Designing an antibody against a Nocardia immunity protein

The target is an immunity protein 35 domain-containing protein from Nocardia, or possibly one domain of it. The site spans strands, helices and loops, with several arginines among acidic and neutral residues.

Target sequence: MWSEAADLELLMDRLAAAGVAMLLRVDVERFDAGRPHWTVLLSGPALYPDNTIRVDAHGLGTGITRGLQRLREHDGDWEWLDDWV

Starting antibody Fv: VH: EVQLQESGPSLVKPSQTLSLTCSVTGDSIENEFWSWIRKFPGNKLEYMGYILILGNANYHPSLKSRISITRDTSKNQYYLQLNSVTTEDTATYYCASDDLDVWGAGTTVTVSS VL: DIVLTQSPATLSVTPGDSVSLSCRASQSVTDDLHWYQQKSHESPRLLIKYASELESGIPSRFSGSGSGTDFTLSINSVETEDFGMYFCQQGIKLPKTFGGGTKLEIK

Predicted starting complex, target first:
């Protein structure tokens, strides 16, 4: 439990250092409709505004992994993400 | 539940601008990314582009010089504008949610003299 | 752009048969591959997301498998309402792209 929260914090700090903001939210409308309700949004200076990544998933961990897999395909030095997926 | 419906002309002359509207109900358009897709005769699907939460858009590179996707949040609508059309732009045009799980019914546009 | 190649182009079957449809990507798409059904005069309907996740409301006779570059949509015991076009679509890299489709038709 403690290590998982610290791992998420470390990931978000490394993303921020690389110019990527990560926002995580529960989407109440999607939850009520039985749709994937964990939204993962990646944005920031390393991604142009028109390249923002959005993933909706039934689980937070799945959503983060899928978002990072898409980020991995963007221009930039993203090979370090392989340790997180 | 989220519903999408396309509207606009069914016939456009070459060199004119194609303008389509997608009306969204059941969700505020500021909350998600929204897409335009078209299907050519012969069943080829092309992802044309999408509009992001902040109202900026991303476009398929082959269309970038003549496409515009915009929105009007007060009407809960987003729009496709395709300039300088040719007969090769004849297709059925769909609006859809970003993750492509909700689609409009589609509107067929013919480009002909 | 990532090219998705679907095979066969047409698959003729009798109701009750079990079938598999192939989608191959020109580069790895991880599991970011999705399957749609489209019947005549209808919009596409999402069947499978992320290679193997069955969409809510889709019959359990549909299933998906694969990762990376090779993907399969399987239909166990085809029913008459299943005839139509099937498309795969990748979301790993912009622009999102679709396969050319497989037509499932009655023999």
């Amino acid at each position: 439990m403690w290590s998982e929260a610290a791992d998420l914090e470390l990931l978000m700090d490394r993303l921020a250092a690389a110019g990527v903001a990560m926002l995580l939210r529960v989407d109440v409308e999607r939850f009520d409709a039985g749709r994937p309700h964990w939204t993962v949004l990646l944005s920031g200076p390393a991604l142009y505004p028109d390249n923002t990544i959005r993933v909706d998933a039934h689980g937070l961990g799945t959503g983060i992994t899928r978002g990072l897999q898409r980020l991995r395909e963007h221009d930039g030095d993203w090979e370090w993400l392989d340790d997180w997926v | 539940e989220v519903q999408l419906q396309e509207s606009g002309p069914s016939l456009v002359k070459p060199s004119q601008t194609l303008s389509l509207t997608c009306s969204v109900t059941g969700d505020s358009i500021e909350n998600e990314f929204w897409s335009w897709i078209r299907k050519f005769p012969g069943n080829k699907l092309e992802y044309m582009g999408y509009i992001l939460i902040l109202g900026n858009a991303n476009y398929h590179p082959s269309l970038k010089s003549r496409i515009s996707i915009t929105r009007d949040t007060s009407k809960n609508q987003y729009y496709l504008q395709l300039n300088s059309v040719t007969t090769e732009d004849t297709a059925t045009y769909y609006c859809a949610s970003d993750d492509l799980d909700v689609w409009g019914a589609g509107t067929t546009v013919t480009v002909s003299s | 752009d990532i090219v998705l190649t679907q095979s066969p182009a047409t698959l003729s079957v009798t109701p009750g048969d079990s079938v598999s449809l192939s989608c191959r990507a020109s580069q790895s798409v991880t599991d970011d591959l999705h399957w749609y059904q489209q019947k005549s005069h209808e919009s596409p309907r999402l069947l499978i997301k992320y290679a193997s996740e069955l969409e809510s409301g889709i019959p359990s006779r549909f299933s998906g498998s694969g990762s990376g570059t090779d993907f399969t949509l399987s239909i166990n015991s085809v029913e008459t309402e299943d005839f139509g076009m099937y498309f795969c679509q990748q979301g790993i890299k912009l622009p999102k792209t679709f396969g050319g489709g497989t037509k499932l038709e009655i023999k």

All structures and binding outcomes here are predictions, untested by experiment. Antibody residues are marked VH or VL and numbered sequentially along each chain; unmarked residues belong to the target. Each mutant is built from the running best and compared with it.

1. Do VH Asn31Phe, VH Asp98Tyr and VL Gly91Asp make the antibody stickier in the prediction? Yes, stickier, and all three carry forward. VH Phe31 keeps a backbone hydrogen bond to Arg54 and leans on Arg25. In CDR-H3, VH Tyr98 packs against Arg54, which the aspartate only grazed. In CDR-L3, VL Asp91 adds packing and a salt bridge with Arg70. Rings and carboxylates both suit arginine, but no one mutation can take the credit.

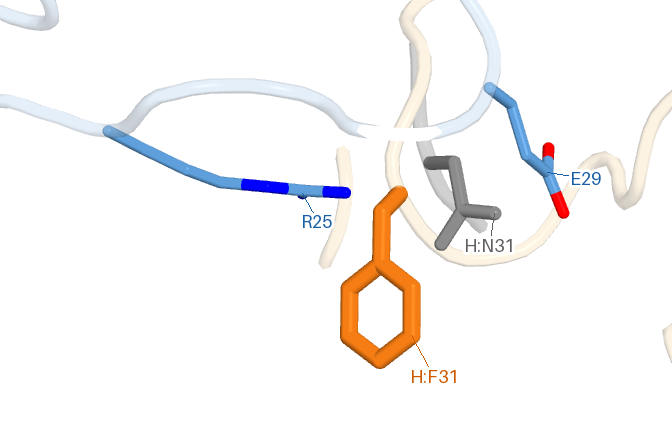
VH Asn31Phe beside target Arg25 and Glu29, with the old side chain gray, the new one orange and the target's residues blue. Here and below, any dashes link polar atoms that lie close in one sampled model; only those that persist from model to model count as bonds in the text.

2. Does VH Ile53Asp sacrifice predicted binding strength? No, strength improves, and this becomes the running best. The CDR-H2 isoleucine only brushed Arg54, and the aspartate only brushes Arg25 and Leu41. These contacts explain little, though a negative charge plausibly suits the nearby arginines.

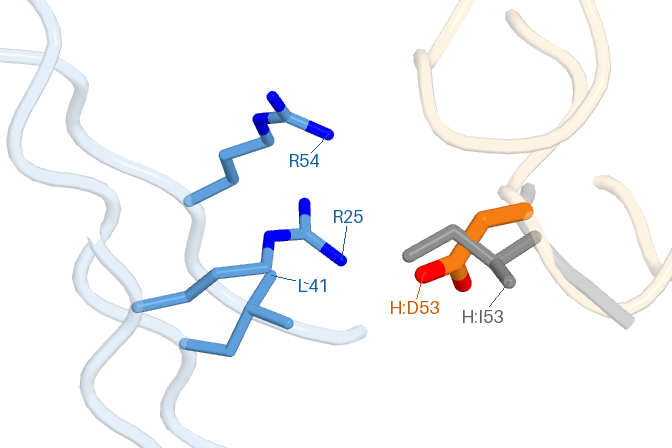
VH Ile53Asp with target Arg25, Leu41 and Arg54.

3. Good or bad for predicted binding: VH Asp99Gly, VL Lys93Arg and VL Leu94Thr? Very bad, so they are dropped. VH Gly99 escapes a repulsion from Asp56, VL Arg93 gains a hydrogen bond to the Glu73 backbone, and VL Thr94 grazes Asn51 as leucine did. The contacts do not explain the loss; the glycine may loosen CDR-H3.

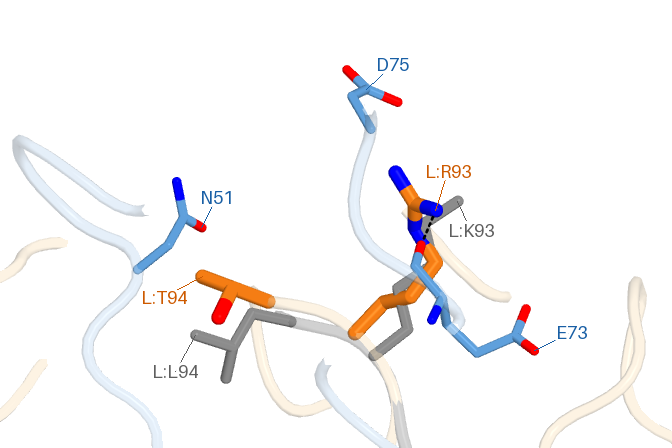
VL Lys93Arg and VL Leu94Thr with target Asn51, Glu73 and Asp75.

4. Are VH Asp27Lys, VH Phe31Glu and VL Glu53Gln expected to make the antibody stickier? No, about equally sticky, and the running best stays. In CDR-H1, VH Lys27 replaces repulsion from Glu29 with salt bridges to it and target Asp27, but sits near Arg30, Arg35 and Arg54. VH Glu31 keeps its backbone bonds while approaching the like-charged target Asp27, and VL Gln53 gives up a salt bridge to Arg66. Gains and losses may cancel.

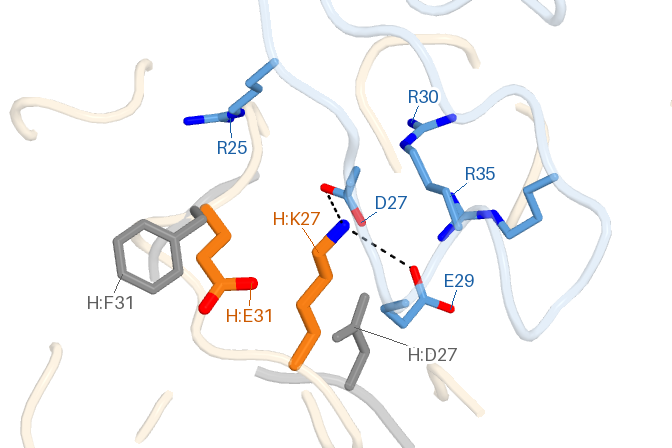
VH Asp27Lys and VH Phe31Glu with target Arg25, Asp27, Glu29, Arg30 and Arg35.

5. Do VH Phe33Met, VH Asn58Phe and VH Tyr98Met sacrifice modelled binding strength? Yes, strength is sacrificed, and none is kept. VH Phe33 covered Leu41, Thr52 and Arg54, whereas methionine packs only against Arg54. VH Met98 loses hold of that arginine, and VH Phe58 cannot hydrogen-bond to the Asp50 backbone. Flexible methionines seem poor substitutes for flat rings here, though any of these losses could be responsible.

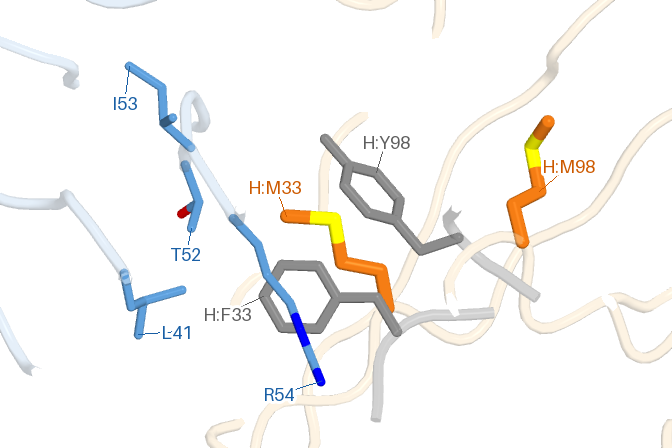
VH Phe33Met and VH Tyr98Met with target Leu41, Thr52, Ile53 and Arg54.

6. Good or bad for computed binding: VH Leu52Thr? Good, and it joins the running best. The leucine rested against target Thr52, while the threonine makes no lasting contact. However, neighboring VH Asp53 now forms a salt bridge with Arg25. The smaller side chain may let CDR-H2 settle where that pairing is possible.

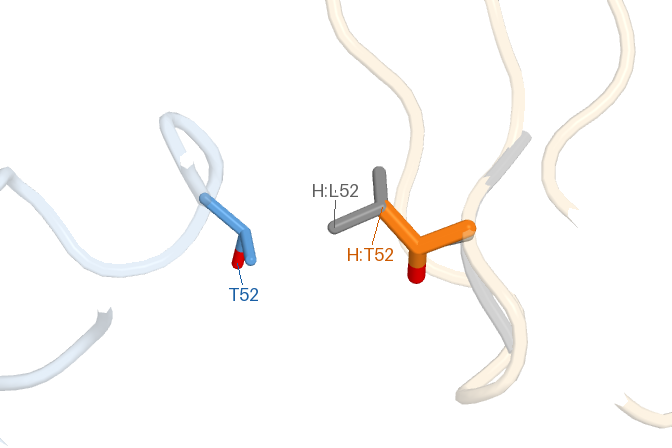
VH Leu52Thr with target Thr52.

7. Does VL Tyr50Arg make the antibody stickier in the model? No, far less sticky, so tyrosine stays. This CDR-L2 ring lay against Arg66 and hydrogen-bonded to Arg70. Arginine retains the packing but loses the bond and puts a positive charge beside Arg66. VL Asp91 also loses its backbone bond and packing with Arg70. Both the repulsion and the lost bonds probably contribute.

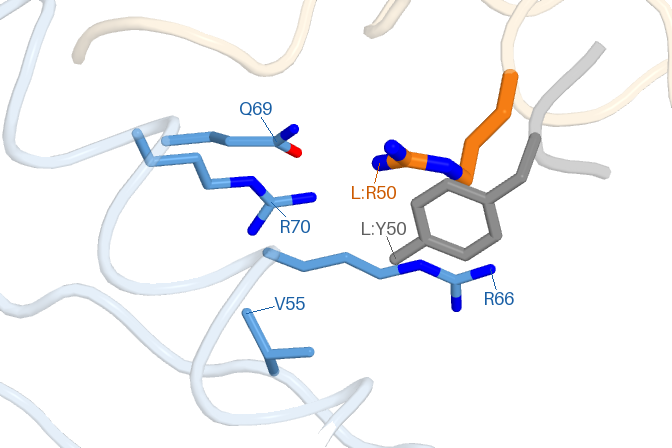
VL Tyr50Arg with target Val55, Arg66, Gln69 and Arg70.

8. Do VH Asp27Lys, VH Asn58Asp and VH Tyr98Leu cost predicted binding strength? Yes, a great deal, and they are discarded. VH Lys27 trades a salt bridge with Arg35 for bridges with target Asp27 and Glu29. VH Asp58 loses the bond to the Asp50 backbone, and VH Leu98 falls away from Arg54. The lysine also appeared in the neutral mutant 4, so suspicion falls on the other two.

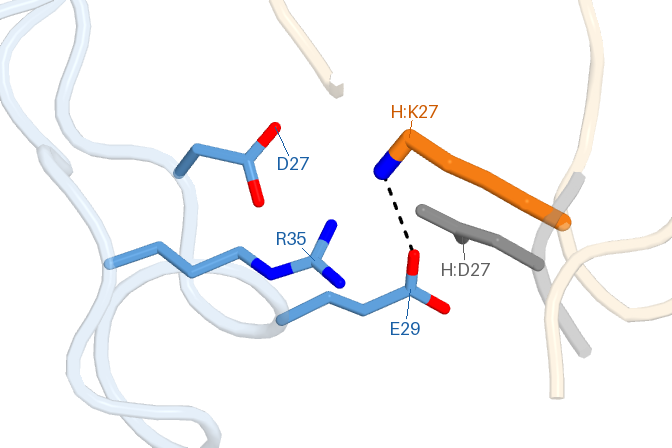
VH Asp27Lys with target Asp27, Glu29 and Arg35.

9. Good or bad for modelled binding: VL Asp32Gly, VL Glu53Pro and VL Ile92Thr? Very bad, and the running best stands. The first two remove salt bridges to Arg70 and Arg66, respectively. VL Thr92 only skims a surface where isoleucine packed against Gln69, Arg70 and Glu73. VL Tyr50 also loses its bond to Arg70. VL Asp31 picks up Arg66, apparently too little compensation for the loosened grip on this helix.

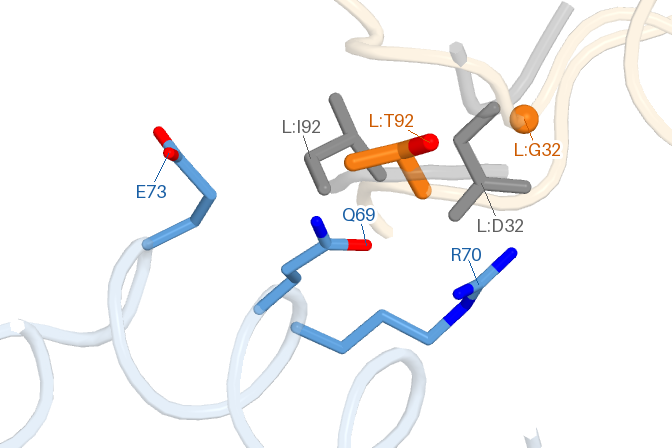
VL Ile92Thr and VL Asp32Gly with target Gln69, Arg70 and Glu73.

10. Are VH Tyr98Asn, VL Tyr50Lys and VL Lys93Ser predicted to make the antibody stickier? No, far less sticky, and they are left behind. The mutant cannot be placed reliably on the target, so its contacts are unknown. The old VL Lys93 only grazed Glu73, making the likelier cause the removal of two tyrosines that served Arg54, Arg66 and Arg70.

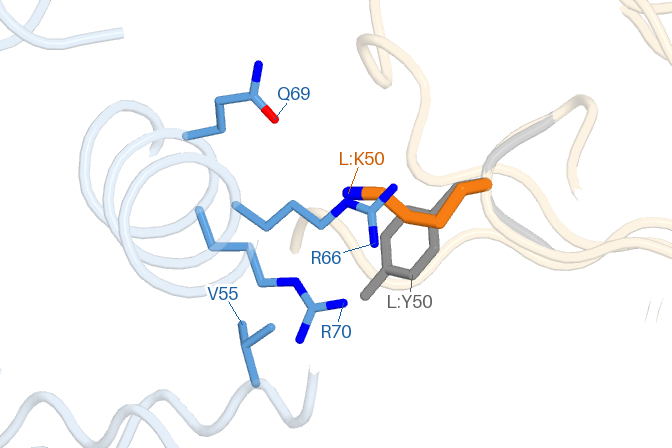
VL Tyr50Lys, overlaid on the earlier design's pose, with target Val55, Arg66, Gln69 and Arg70.

11. Do VH Asp27Trp, VH Phe31Asn and VL Ile92Leu sacrifice computed binding strength? No, strength improves, and all three carry forward. VH Asp27 attracted Arg35 but repelled Glu29; the uncharged tryptophan packs against both, and VH Ser28 gains a backbone bond to Glu29. The restored VH Asn31 keeps its backbone bonds to Arg25 and Arg54, and VL Leu92 covers the same residues as isoleucine. Tryptophan looks the likeliest contributor, though it is not tested alone.

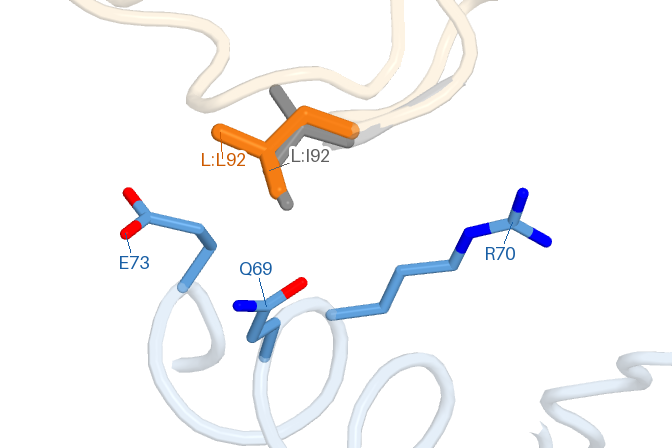
VL Ile92Leu with target Gln69, Arg70 and Glu73.

12. Good or bad for predicted binding: VH Trp27Arg, VH Asn58Arg and VL Tyr50Ile? Bad, so none is kept. VH Arg27 pairs with target Asp27 and Glu29 but faces three arginines, and the VH Ser28 bond disappears. VH Arg58 bonds to Asn51 in place of the Asp50 backbone. VL Ile50 still packs against Arg66 but has no hydroxyl for Arg70. The new bonds apparently fail to offset the losses.

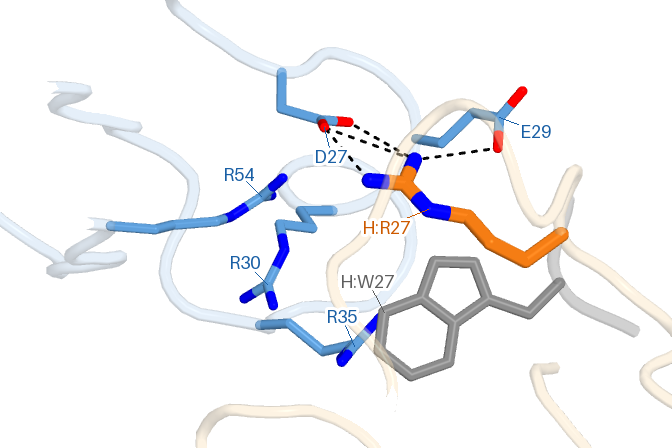
VH Trp27Arg with target Asp27, Glu29, Arg30, Arg35 and Arg54.

13. Do VH Trp27Asp, VL Asp91Glu and VL Leu92Ile make the modelled antibody stickier? No, less sticky, and the running best is unchanged. VL Glu91 keeps the salt bridge and backbone bond to Arg70, and VL Ile92 packs as leucine did. VH Asp27, however, swaps tryptophan's packing for repulsion from Glu29, and the VH Ser28 bond goes again. This points toward the tryptophan without isolating it.

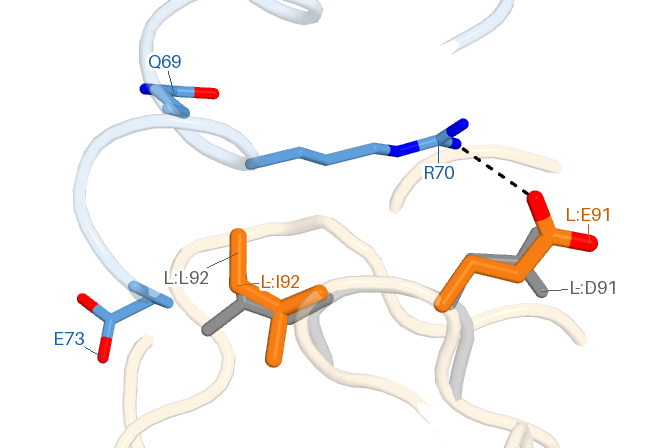
VL Leu92Ile and VL Asp91Glu with target Gln69, Arg70 and Glu73.

14. Do VH Asn31Lys, VH Asp53Ser and VL Leu92Tyr sacrifice predicted binding strength? Yes, heavily, and they are dropped. VH Lys31 keeps its backbone bonds but lays a positive side chain against Arg25, just as VH Ser53 abandons the salt bridge to it. VL Tyr92 packs against and hydrogen-bonds to Glu73 but leaves Gln69 and Arg70. The changed charge near Arg25 and the narrower helix contact may both matter.

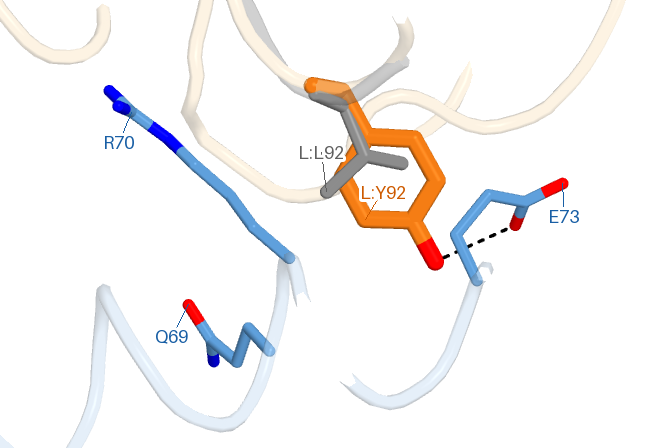
VL Leu92Tyr with target Gln69, Arg70 and Glu73.

15. Good or bad for computed binding: VH Asn58Ser? Neither good nor bad, so asparagine stays. Serine preserves the hydrogen bond to the Asp50 backbone, which phenylalanine, aspartate and arginine all lost. A small, neutral hydrogen-bond donor seems sufficient here.

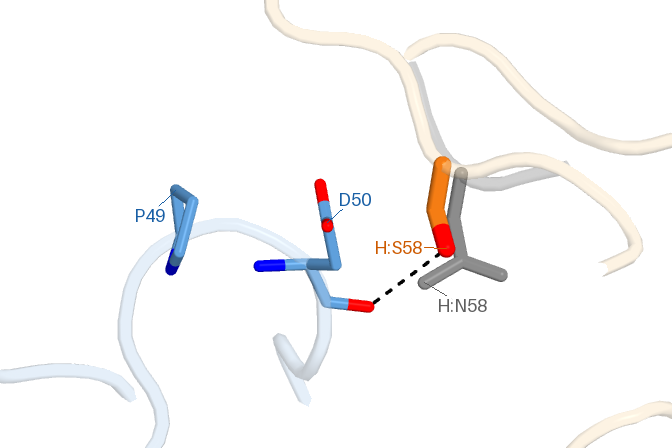
VH Asn58Ser with target Pro49 and Asp50.

The best design overall is mutant 11, which has a confidently modelled interface and is predicted to bind far better than the start. It carries VH Asp27Trp, VH Leu52Thr, VH Ile53Asp, VH Asp98Tyr, VL Gly91Asp and VL Ile92Leu.

Final sequence: VH: EVQLQESGPSLVKPSQTLSLTCSVTGWSIENEFWSWIRKFPGNKLEYMGYITDLGNANYHPSLKSRISITRDTSKNQYYLQLNSVTTEDTATYYCASYDLDVWGAGTTVTVSS VL: DIVLTQSPATLSVTPGDSVSLSCRASQSVTDDLHWYQQKSHESPRLLIKYASELESGIPSRFSGSGSGTDFTLSINSVETEDFGMYFCQQDLKLPKTFGGGTKLEIK

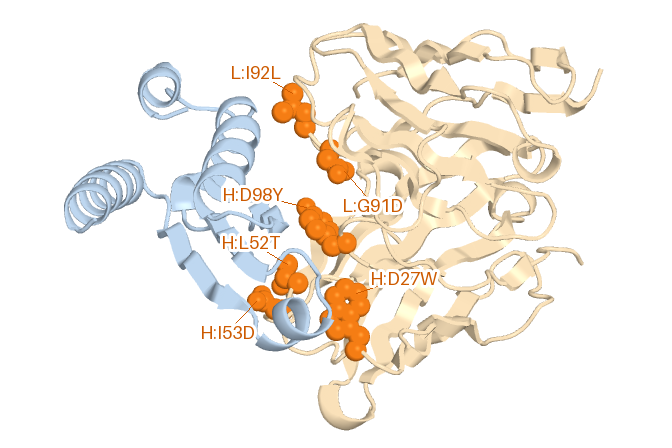
The whole final complex, with the target pale blue, the antibody pale orange and the side chains that differ from the start as orange spheres.

The predictions favor meeting this target's arginines with rings and acids. On the strands, VH Phe33 and VH Tyr98 pack against Arg54, VH Glu32 pairs with it and nearby Arg30, and VH Asp53 pairs with Arg25, apparently helped by the small VH Thr52. VH position 31 bonds through its backbone and seems to need no ring. Where Glu29 and Arg35 mix opposite charges, the large, neutral VH Trp27 is favored, while the Asp50 backbone suits asparagine or serine at VH position 58.

On the helix, the predictions favor VL Tyr50 between Arg66 and Arg70, acids at VL positions 32 and 91 for Arg70, and leucine or isoleucine at VL position 92. The salt bridge from VL Glu53 to Arg66 may be more dispensable. They argue against a positive charge at VL position 50 and, less directly because the mutations came in groups, against removing the interface rings at VH positions 33 and 98 or the acids that pair with Arg25 and Arg70.